Interviewer: The target is a YbjN domain-containing protein from Acidimicrobiaceae.

Target sequence: MSRSQLGDVVAAYLVNRPWGVQQVADATYAIEVHGEHGQWQSYLTVREDEQQVLVHAILPFRIPFDRRAEVALYLTRANYGLVIGNFEFDLDDGEVRFKTAIDVEGAALTEALVDHLVIAGAVTTDRYLPGIHAVVEGATAREAIAVVEGEQGQEL

Starting minibinder: MSEFEREFREKYKKYKEENFEDLKKLLKRAFPGLTDEELVREIADDYFDFMFDAEFGVAKAKHDAEQ

The two are predicted to dock like this:
């Protein structure tokens, strides 16, 4: 069966971007992202029935159990004020991921909208990754967020 | 255009100018196949424009609520 309307837009988008993509499921593509502060896989998922596109940047490590509470506080601080996307944290297994998503019910998906999800996800994940590492290594969430958000040229 | 919007646009323009080359460097690192310099510039420019709309919307809503 041919791809659906959202699936066709996403497929065209991926042809037009040099992202080094691998299709890993019927409606899911993996993109390896090499940020300044780490590498991860971003998963682009088309939910055709729901008219949604999601991008999950999934960190390639699990937060140690004894640091999960403080990382949760760090991610809560990071999330406050984000305009596009949010961090999600599975407290049971230690997985951290950043989600950008769009619901286009009643409208049309464009390649630009898909690009925004991918790029915002990559930039934001990379920006906050050093703070996650710092908290895992013993910093408080308050200390880590101050460093990350106080870096030159990153505030309005 | 209101004074608030004009001031925000000036601040954002400076912010974009100060961070444009860093964003291009990040994009080329993050996506190694992205070797076309014109495409890198276009993606970076679009990102800042997209983020302006989002950031201004939040800032305007907060400003109006304080009035």
């Amino acid at each position: 069966m041919s791809r659906s309307q959202l699936g066709d837009v996403v497929a065209a988008y991926l042809v037009n971007r040099p992202w080094g993509v691998q299709q890993v499921a019927d409606a899911t593509y993996a993109i390896e992202v090499h940020g300044e502060h780490g590498q991860w896989q971003s998963y682009l998922t088309v939910r055709e029935d729901e008219q949604q596109v999601l991008v999950h940047a999934i960190l390639p490590f699990r937060i140690p159990f004894d640091r999960r509470a403080e990382v949760a506080l760090y991610l809560t601080r990071a999330n406050y004020g984000l305009v596009i996307g949010n961090f999600e944290f599975d407290l049971d297994d230690g997985e951290v991921r950043f989600k950008t998503a769009i619901d286009v019910e009643g409208a049309a998906l464009t390649e630009a909208l898909v690009d925004h999800l991918v790029i915002a996800g990559a930039v934001t994940t990379d920006r906050y990754l050093p703070g996650i590492h710092a908290v895992v290594e013993g910093a408080t969430a308050r200390e880590a967020i101050a460093v990350v958000e106080g870096e030159q040229g990153q505030e309005l | 255009m209101s004074e608030f919007e004009r001031e925000f646009r000036e601040k954002y323009k400076k912010y974009k100018e100060e961070n444009f080359e860093d964003l291009k460097k990040l994009l080329k690192r993050a996506f190694p196949g992205l070797t076309d310099e014109e495409l890198v510039r276009e993606i970076a420019d679009d990102y800042f424009d997209f983020m302006f709309d989002a950031e201004f919307g939040v800032a305007k809503a907060k400003h109006d609520a304080e009035q």

Designer: All structures and binding outcomes here are computed, not measured.

Interviewer: What's the binding outcome of F31Y/F50K in the binder?

Designer: A large predicted reduction, with no reliable placement on the target. In the parent sequence, loop residue F31 nestles among the target's W19, I31, V118, I119 and A122, while F50 in helix 2 rests against target I84 and H116. A hydroxyl and a charge may both be costly to bury there. The starting sequence stays.

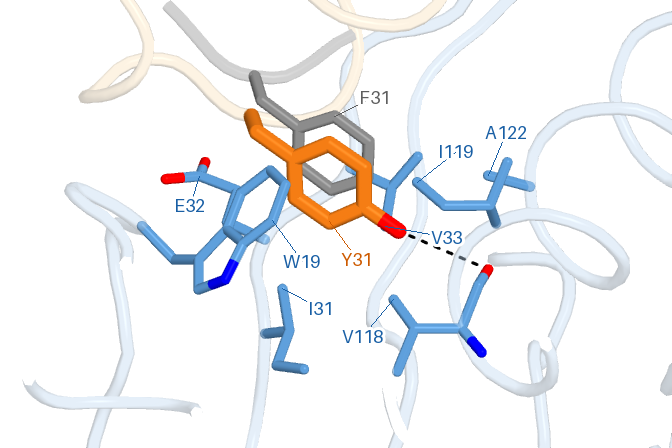
F31Y near target W19, V118 and I119, with the old side chain gray, the new one orange and target residues blue. These views use one predicted model apiece and draw its polar contacts as dashes; a bond that most other predictions lack is treated as absent in the text.

Interviewer: Would L39E/V58F be a stronger or a weaker candidate?

Designer: Far weaker, it seems, and its position is uncertain. Both sit in helix 2, where L39 grazes target R17 and P18, and V58 meets target V83. The new charge or the bulky ring could be responsible, so neither is kept.

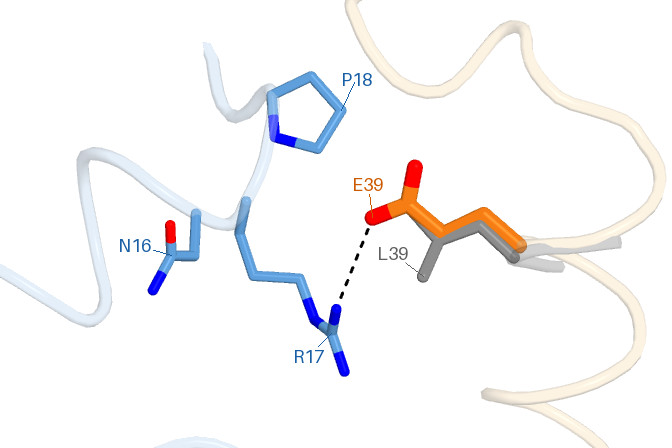
L39E beside target N16, R17 and P18.

Interviewer: Does R29K/F31M bind more tightly than the parent sequence?

Designer: No, predicted binding is weaker. In helix 1, K29 keeps arginine's hydrogen bond to the target's G35 backbone but trades contact with E36 for H34. M31 lies along target R17, P18 and W19, giving up I31, V118, I119 and A122. Binder P32 and L34 lose their contacts too, suggesting a less well seated loop.

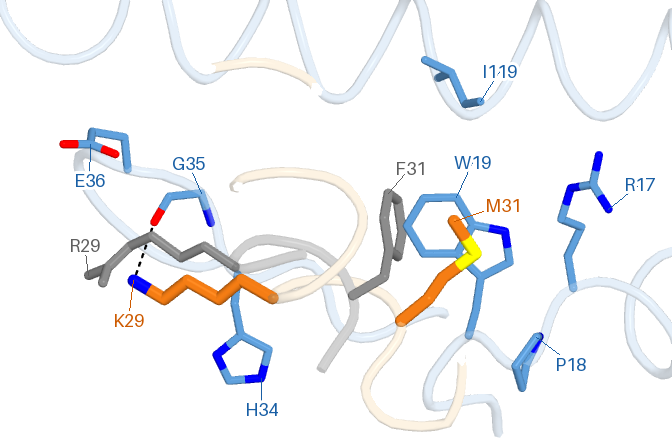
F31M/R29K with target R17, P18, W19, H34, G35 and E36.

Interviewer: Does L26Q/L27M/F31Y show enhanced affinity?

Designer: No, it is predicted to be greatly diminished, with no dependable docking. In helix 1, the parent's L26 covers target V123 and D126, and L27 meets target I119. Adding polar groups at 26 and 31 may spoil a largely hydrophobic fit, though no single change can be blamed.

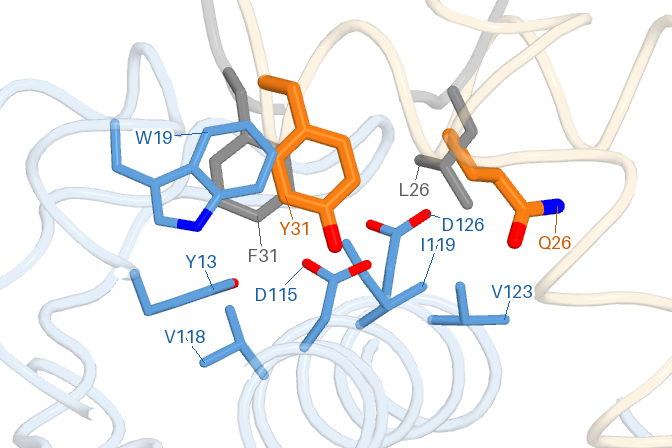
F31Y/L26Q overlaid on the parent's pose, near target W19, I119, V123 and D126.

Interviewer: What's the binding verdict on A30L/L39Q/G57A?

Designer: Favorable: stronger predicted binding. At the end of helix 1, L30 keeps alanine's backbone hydrogen bond with target H34 and also reaches V33, A122, V123 and D126, plausibly filling spare room. Q39 hydrogen-bonds to the target's N16 backbone, which leucine's side chain cannot do. Position 57 stays clear of the target. Binder R29 gains a salt bridge with target D126, while L26 loses that residue and V58 loses V83. The changes share the credit, and this becomes the parent sequence.

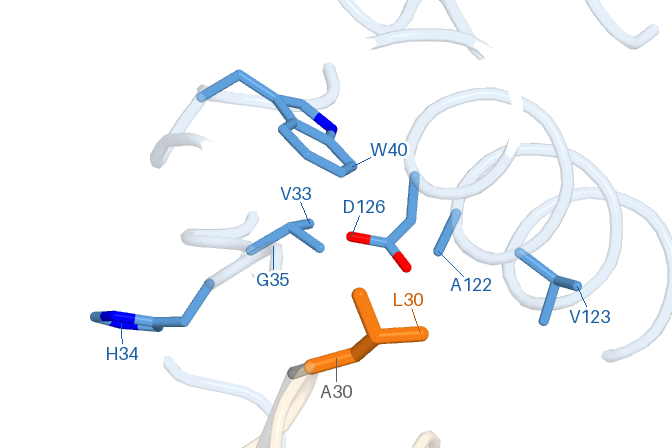
A30L among target V33, H34, A122, V123 and D126.

Interviewer: What happens to binding when the binder carries F8I/A59V?

Designer: It probably stays level. Position 8 in helix 1 and position 59 in helix 2 make no lasting target contact before or after, which fits a neutral result. The parent sequence stays.

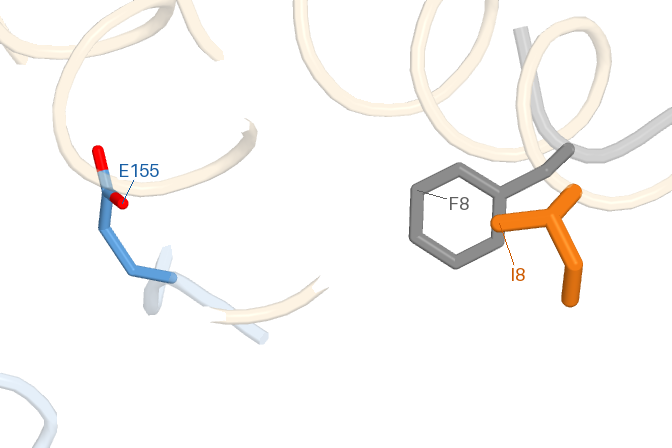
F8I with target E155.

Interviewer: What's the outcome of L27I/L30W/E55Q?

Designer: A predicted reduction. W30 keeps leucine's contacts and adds a hydrogen bond to target D126, and Q55 in helix 2 settles against target V83. But I27 loses a light touch on target I119, binder L26 leaves V123, and binder R29 loses its salt bridges with E36 and D126. The larger ring may displace its neighbors, so an extra hydrogen bond need not pay.

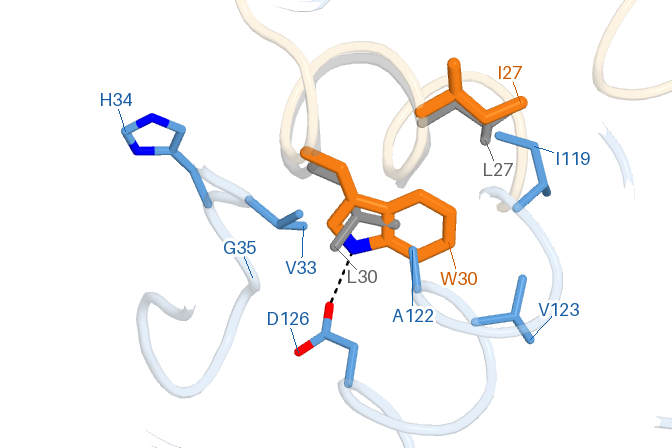
L30W/L27I near target V33, I119, A122, V123 and D126.

Interviewer: Would F31R/G33A be a stronger or a weaker candidate?

Designer: Much weaker, it seems, with no trustworthy bound arrangement. Arginine brings a charge where F31 contacts the target's hydrophobic W19, V118 and A122. Alanine replaces a loop glycine that just brushes target P18, and may restrict the turn. Either could hurt.

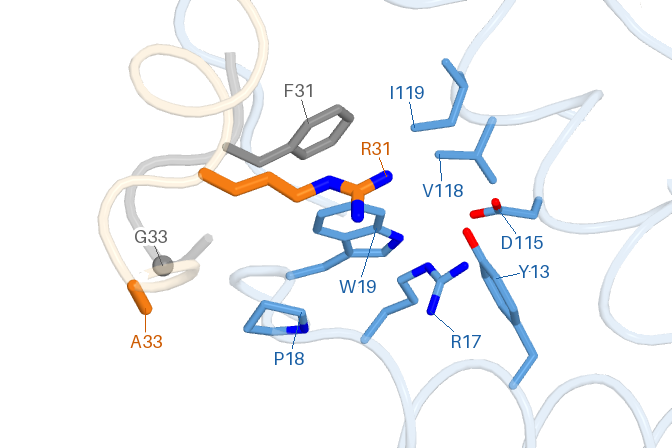
F31R/G33A overlaid on the parent's pose, near target P18, W19 and V118.

Interviewer: Does G33W/L34M bind more tightly?

Designer: No, predicted binding is far weaker, and the binder finds no clear placement. The parent's L34 lies against target P18 and W19. A large ring at 33 and a more flexible chain at 34 may disturb the loop's fit over those residues.

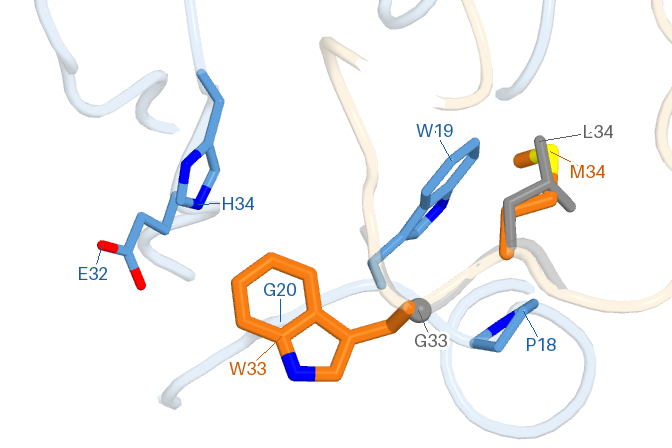
G33W/L34M beside target P18, W19 and G20.

Interviewer: Does M51F/A59N show enhanced affinity?

Designer: No, the predicted affinity is diminished. In helix 2, M51 only skims target V83, whereas F51 presses against both V83 and L156. Position 59 remains off the interface. These contacts don't explain the decline.

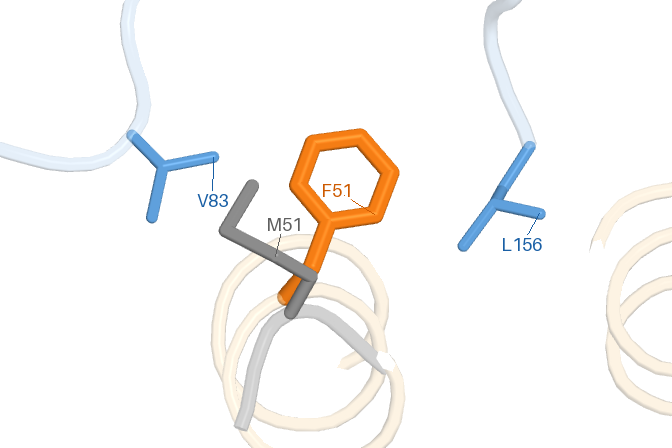
M51F with target V83 and L156.

Interviewer: What's the verdict on G33H/Y47F?

Designer: Unfavorable: weaker modelled binding. H33 makes fuller contact with target P18 and reaches G20. In helix 2, F47 keeps tyrosine's contacts with target I119 and A120 but loses V123. The missing hydroxyl may matter, or the loop may again miss its glycine.

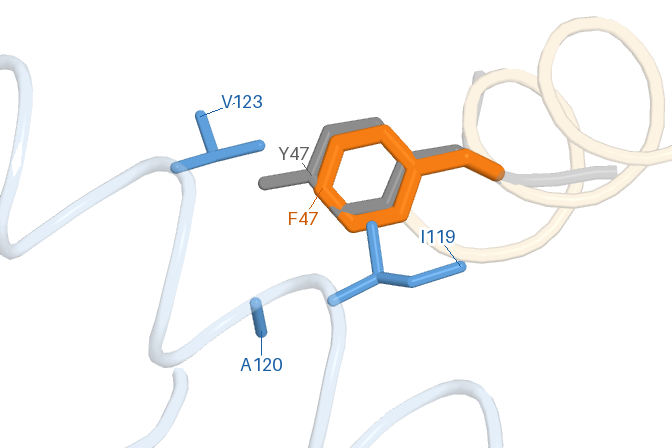
Y47F against target I119, A120 and V123.

Interviewer: What happens to binding with F52E/K62E?

Designer: It probably improves, and this becomes the parent sequence. Neither helix 2 position has a sustained target contact, before or after. Binder V58 regains target V83, while binder R29 loses its salt bridges with E36 and D126. The contacts offer no clear explanation, so the effect may be indirect.

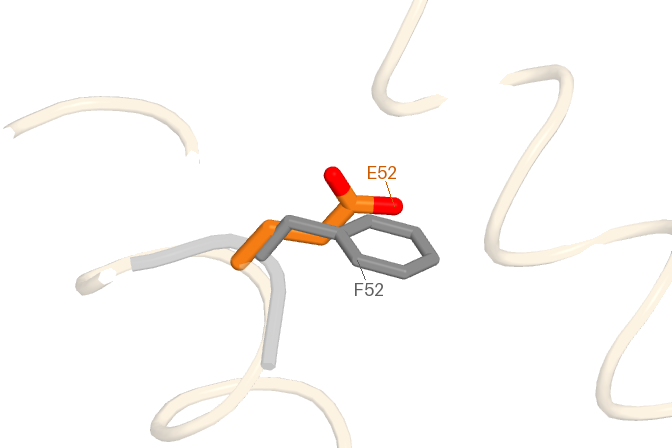
F52E, with no target residue close enough to draw.

Interviewer: What's the outcome of F31Y/Y47K?

Designer: A large predicted reduction, leaving the binding mode unresolved. The parent's F31 sits against target W19, V118 and A122, and Y47 spans I119, A120 and V123. Both changes bring polar groups to nonpolar surfaces. Every F31Y variant so far fares badly, though always with other changes alongside.

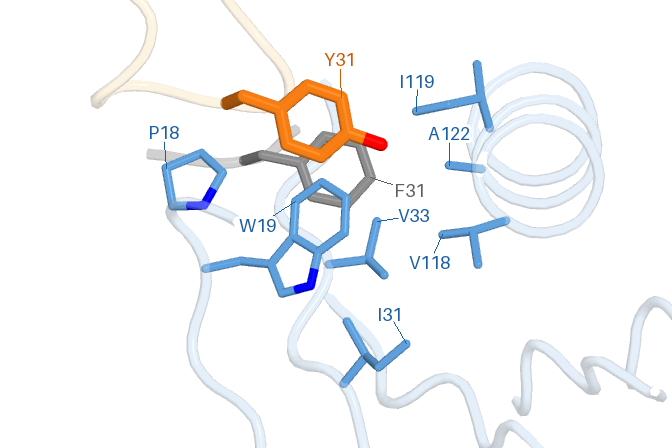
F31Y among target W19, V118, I119 and A122.

Interviewer: Would I43W/Y47L be a stronger or a weaker candidate?

Designer: Far weaker, it seems, with no convincing docking. In helix 2, I43 leans on target R17, where tryptophan may be too bulky. Leucine at 47 is hydrophobic but may not cover target I119, A120 and V123 as tyrosine does. Shape appears to matter as well as greasiness.

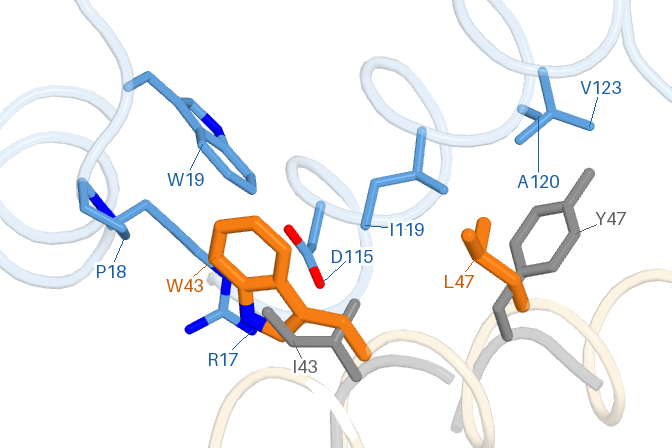
I43W/Y47L overlaid on the parent's pose, near target R17, I119, A120 and V123.

Interviewer: Does K28Q/V40A bind more tightly?

Designer: Yes, it is predicted to, and it becomes the parent sequence. Neither position 28 in helix 1 nor position 40 in helix 2 engages the target in either form. Binder R29 recovers its salt bridge with target E36 and Q39 gains P18, while A54 loses V83. A subtle repositioning of the helices could be the reason.

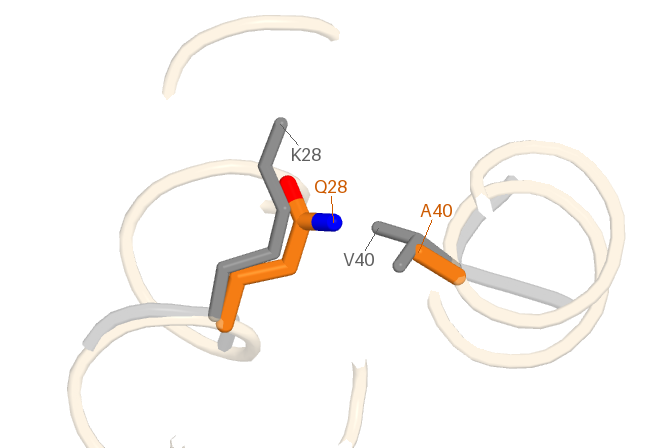
K28Q/V40A, with no target residue close enough to draw.

Interviewer: Does L26F/Y47D show enhanced affinity?

Designer: No, it is predicted to be sharply diminished, with no settled position. Phenylalanine may crowd the spot where L26 meets target V123. Aspartate replaces Y47's ring with a short, charged group, probably a poor match for target I119, A120 and V123.

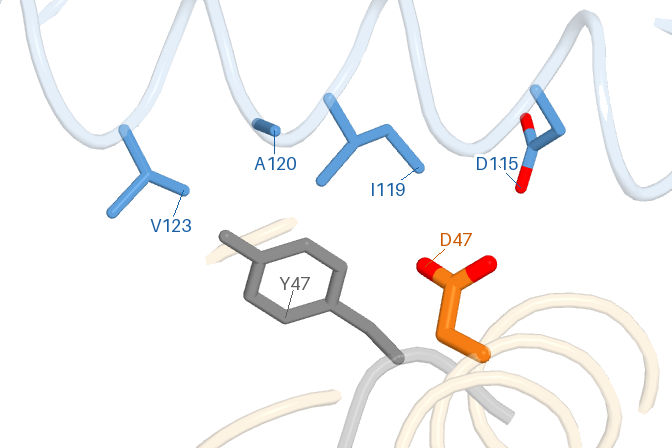
Y47D near target D115, I119, A120 and V123.

Interviewer: What's the verdict on I43K/F50L?

Designer: Unfavorable: much weaker predicted binding, and no reliable complex. Lysine puts a positive charge where I43 touches the target's positive R17. Leucine removes the ring that F50 lays against target I84 and H116. Either could be costly, and the parent sequence stays.

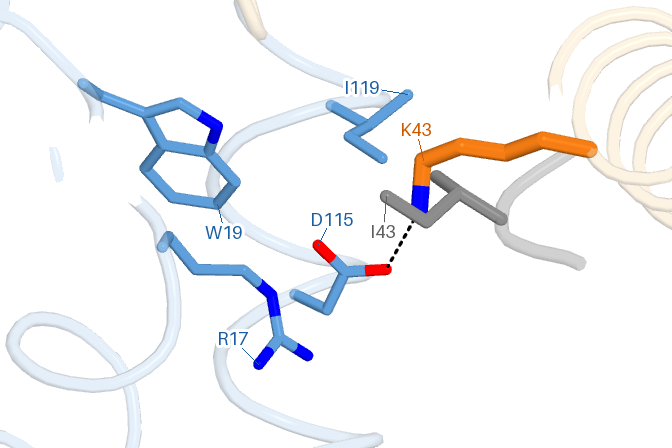
I43K near target R17, W19, D115 and I119.

Interviewer: Which design comes out best overall?

Designer: The one carrying K28Q/A30L/L39Q/V40A/F52E/G57A/K62E. It is predicted to bind far better than the start, with a confidently modelled interface.

Final sequence: MSEFEREFREKYKKYKEENFEDLKKLLQRLFPGLTDEEQAREIADDYFDFMEDAEFAVAKAEHDAEQ

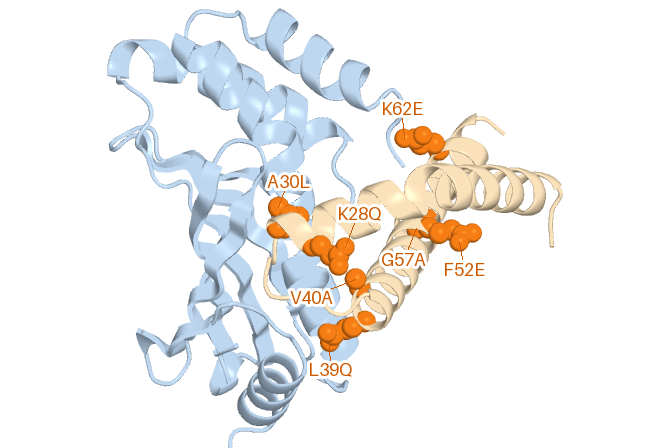
The final complex, with the target pale blue, the binder pale orange and side chains that differ from the start as orange spheres.

Interviewer: What does this target want from a binder?

Designer: The predictions favor well-fitted hydrophobic side chains along the target helix from H116 to V123 and on the surfaces beside it. That means leucines at binder positions 26 and 30 near target V123, phenylalanine at 31 against W19, V118 and A122, and tyrosine at 47 across I119, A120 and V123. They also favor binder L34 over target P18 and W19, I43 against R17, and F50 against I84 and H116.

Polar contacts frame that core. Binder R29 pairs with target E36 and D126, the binder's L30 backbone bonds to H34, Q39 to the N16 backbone, and D46 to H116.

Since the changes come in groups, the cautions are inferences. The predictions favor keeping glycine at binder position 33, avoiding charges at 31, 43, 47 and 50, and avoiding larger rings at 26, 30 and 43. Even mild replacements of the aromatics at 31, 47 and 50 appear only in weaker designs. Extra contact alone is no guarantee, and positions off the interface can also be worth varying.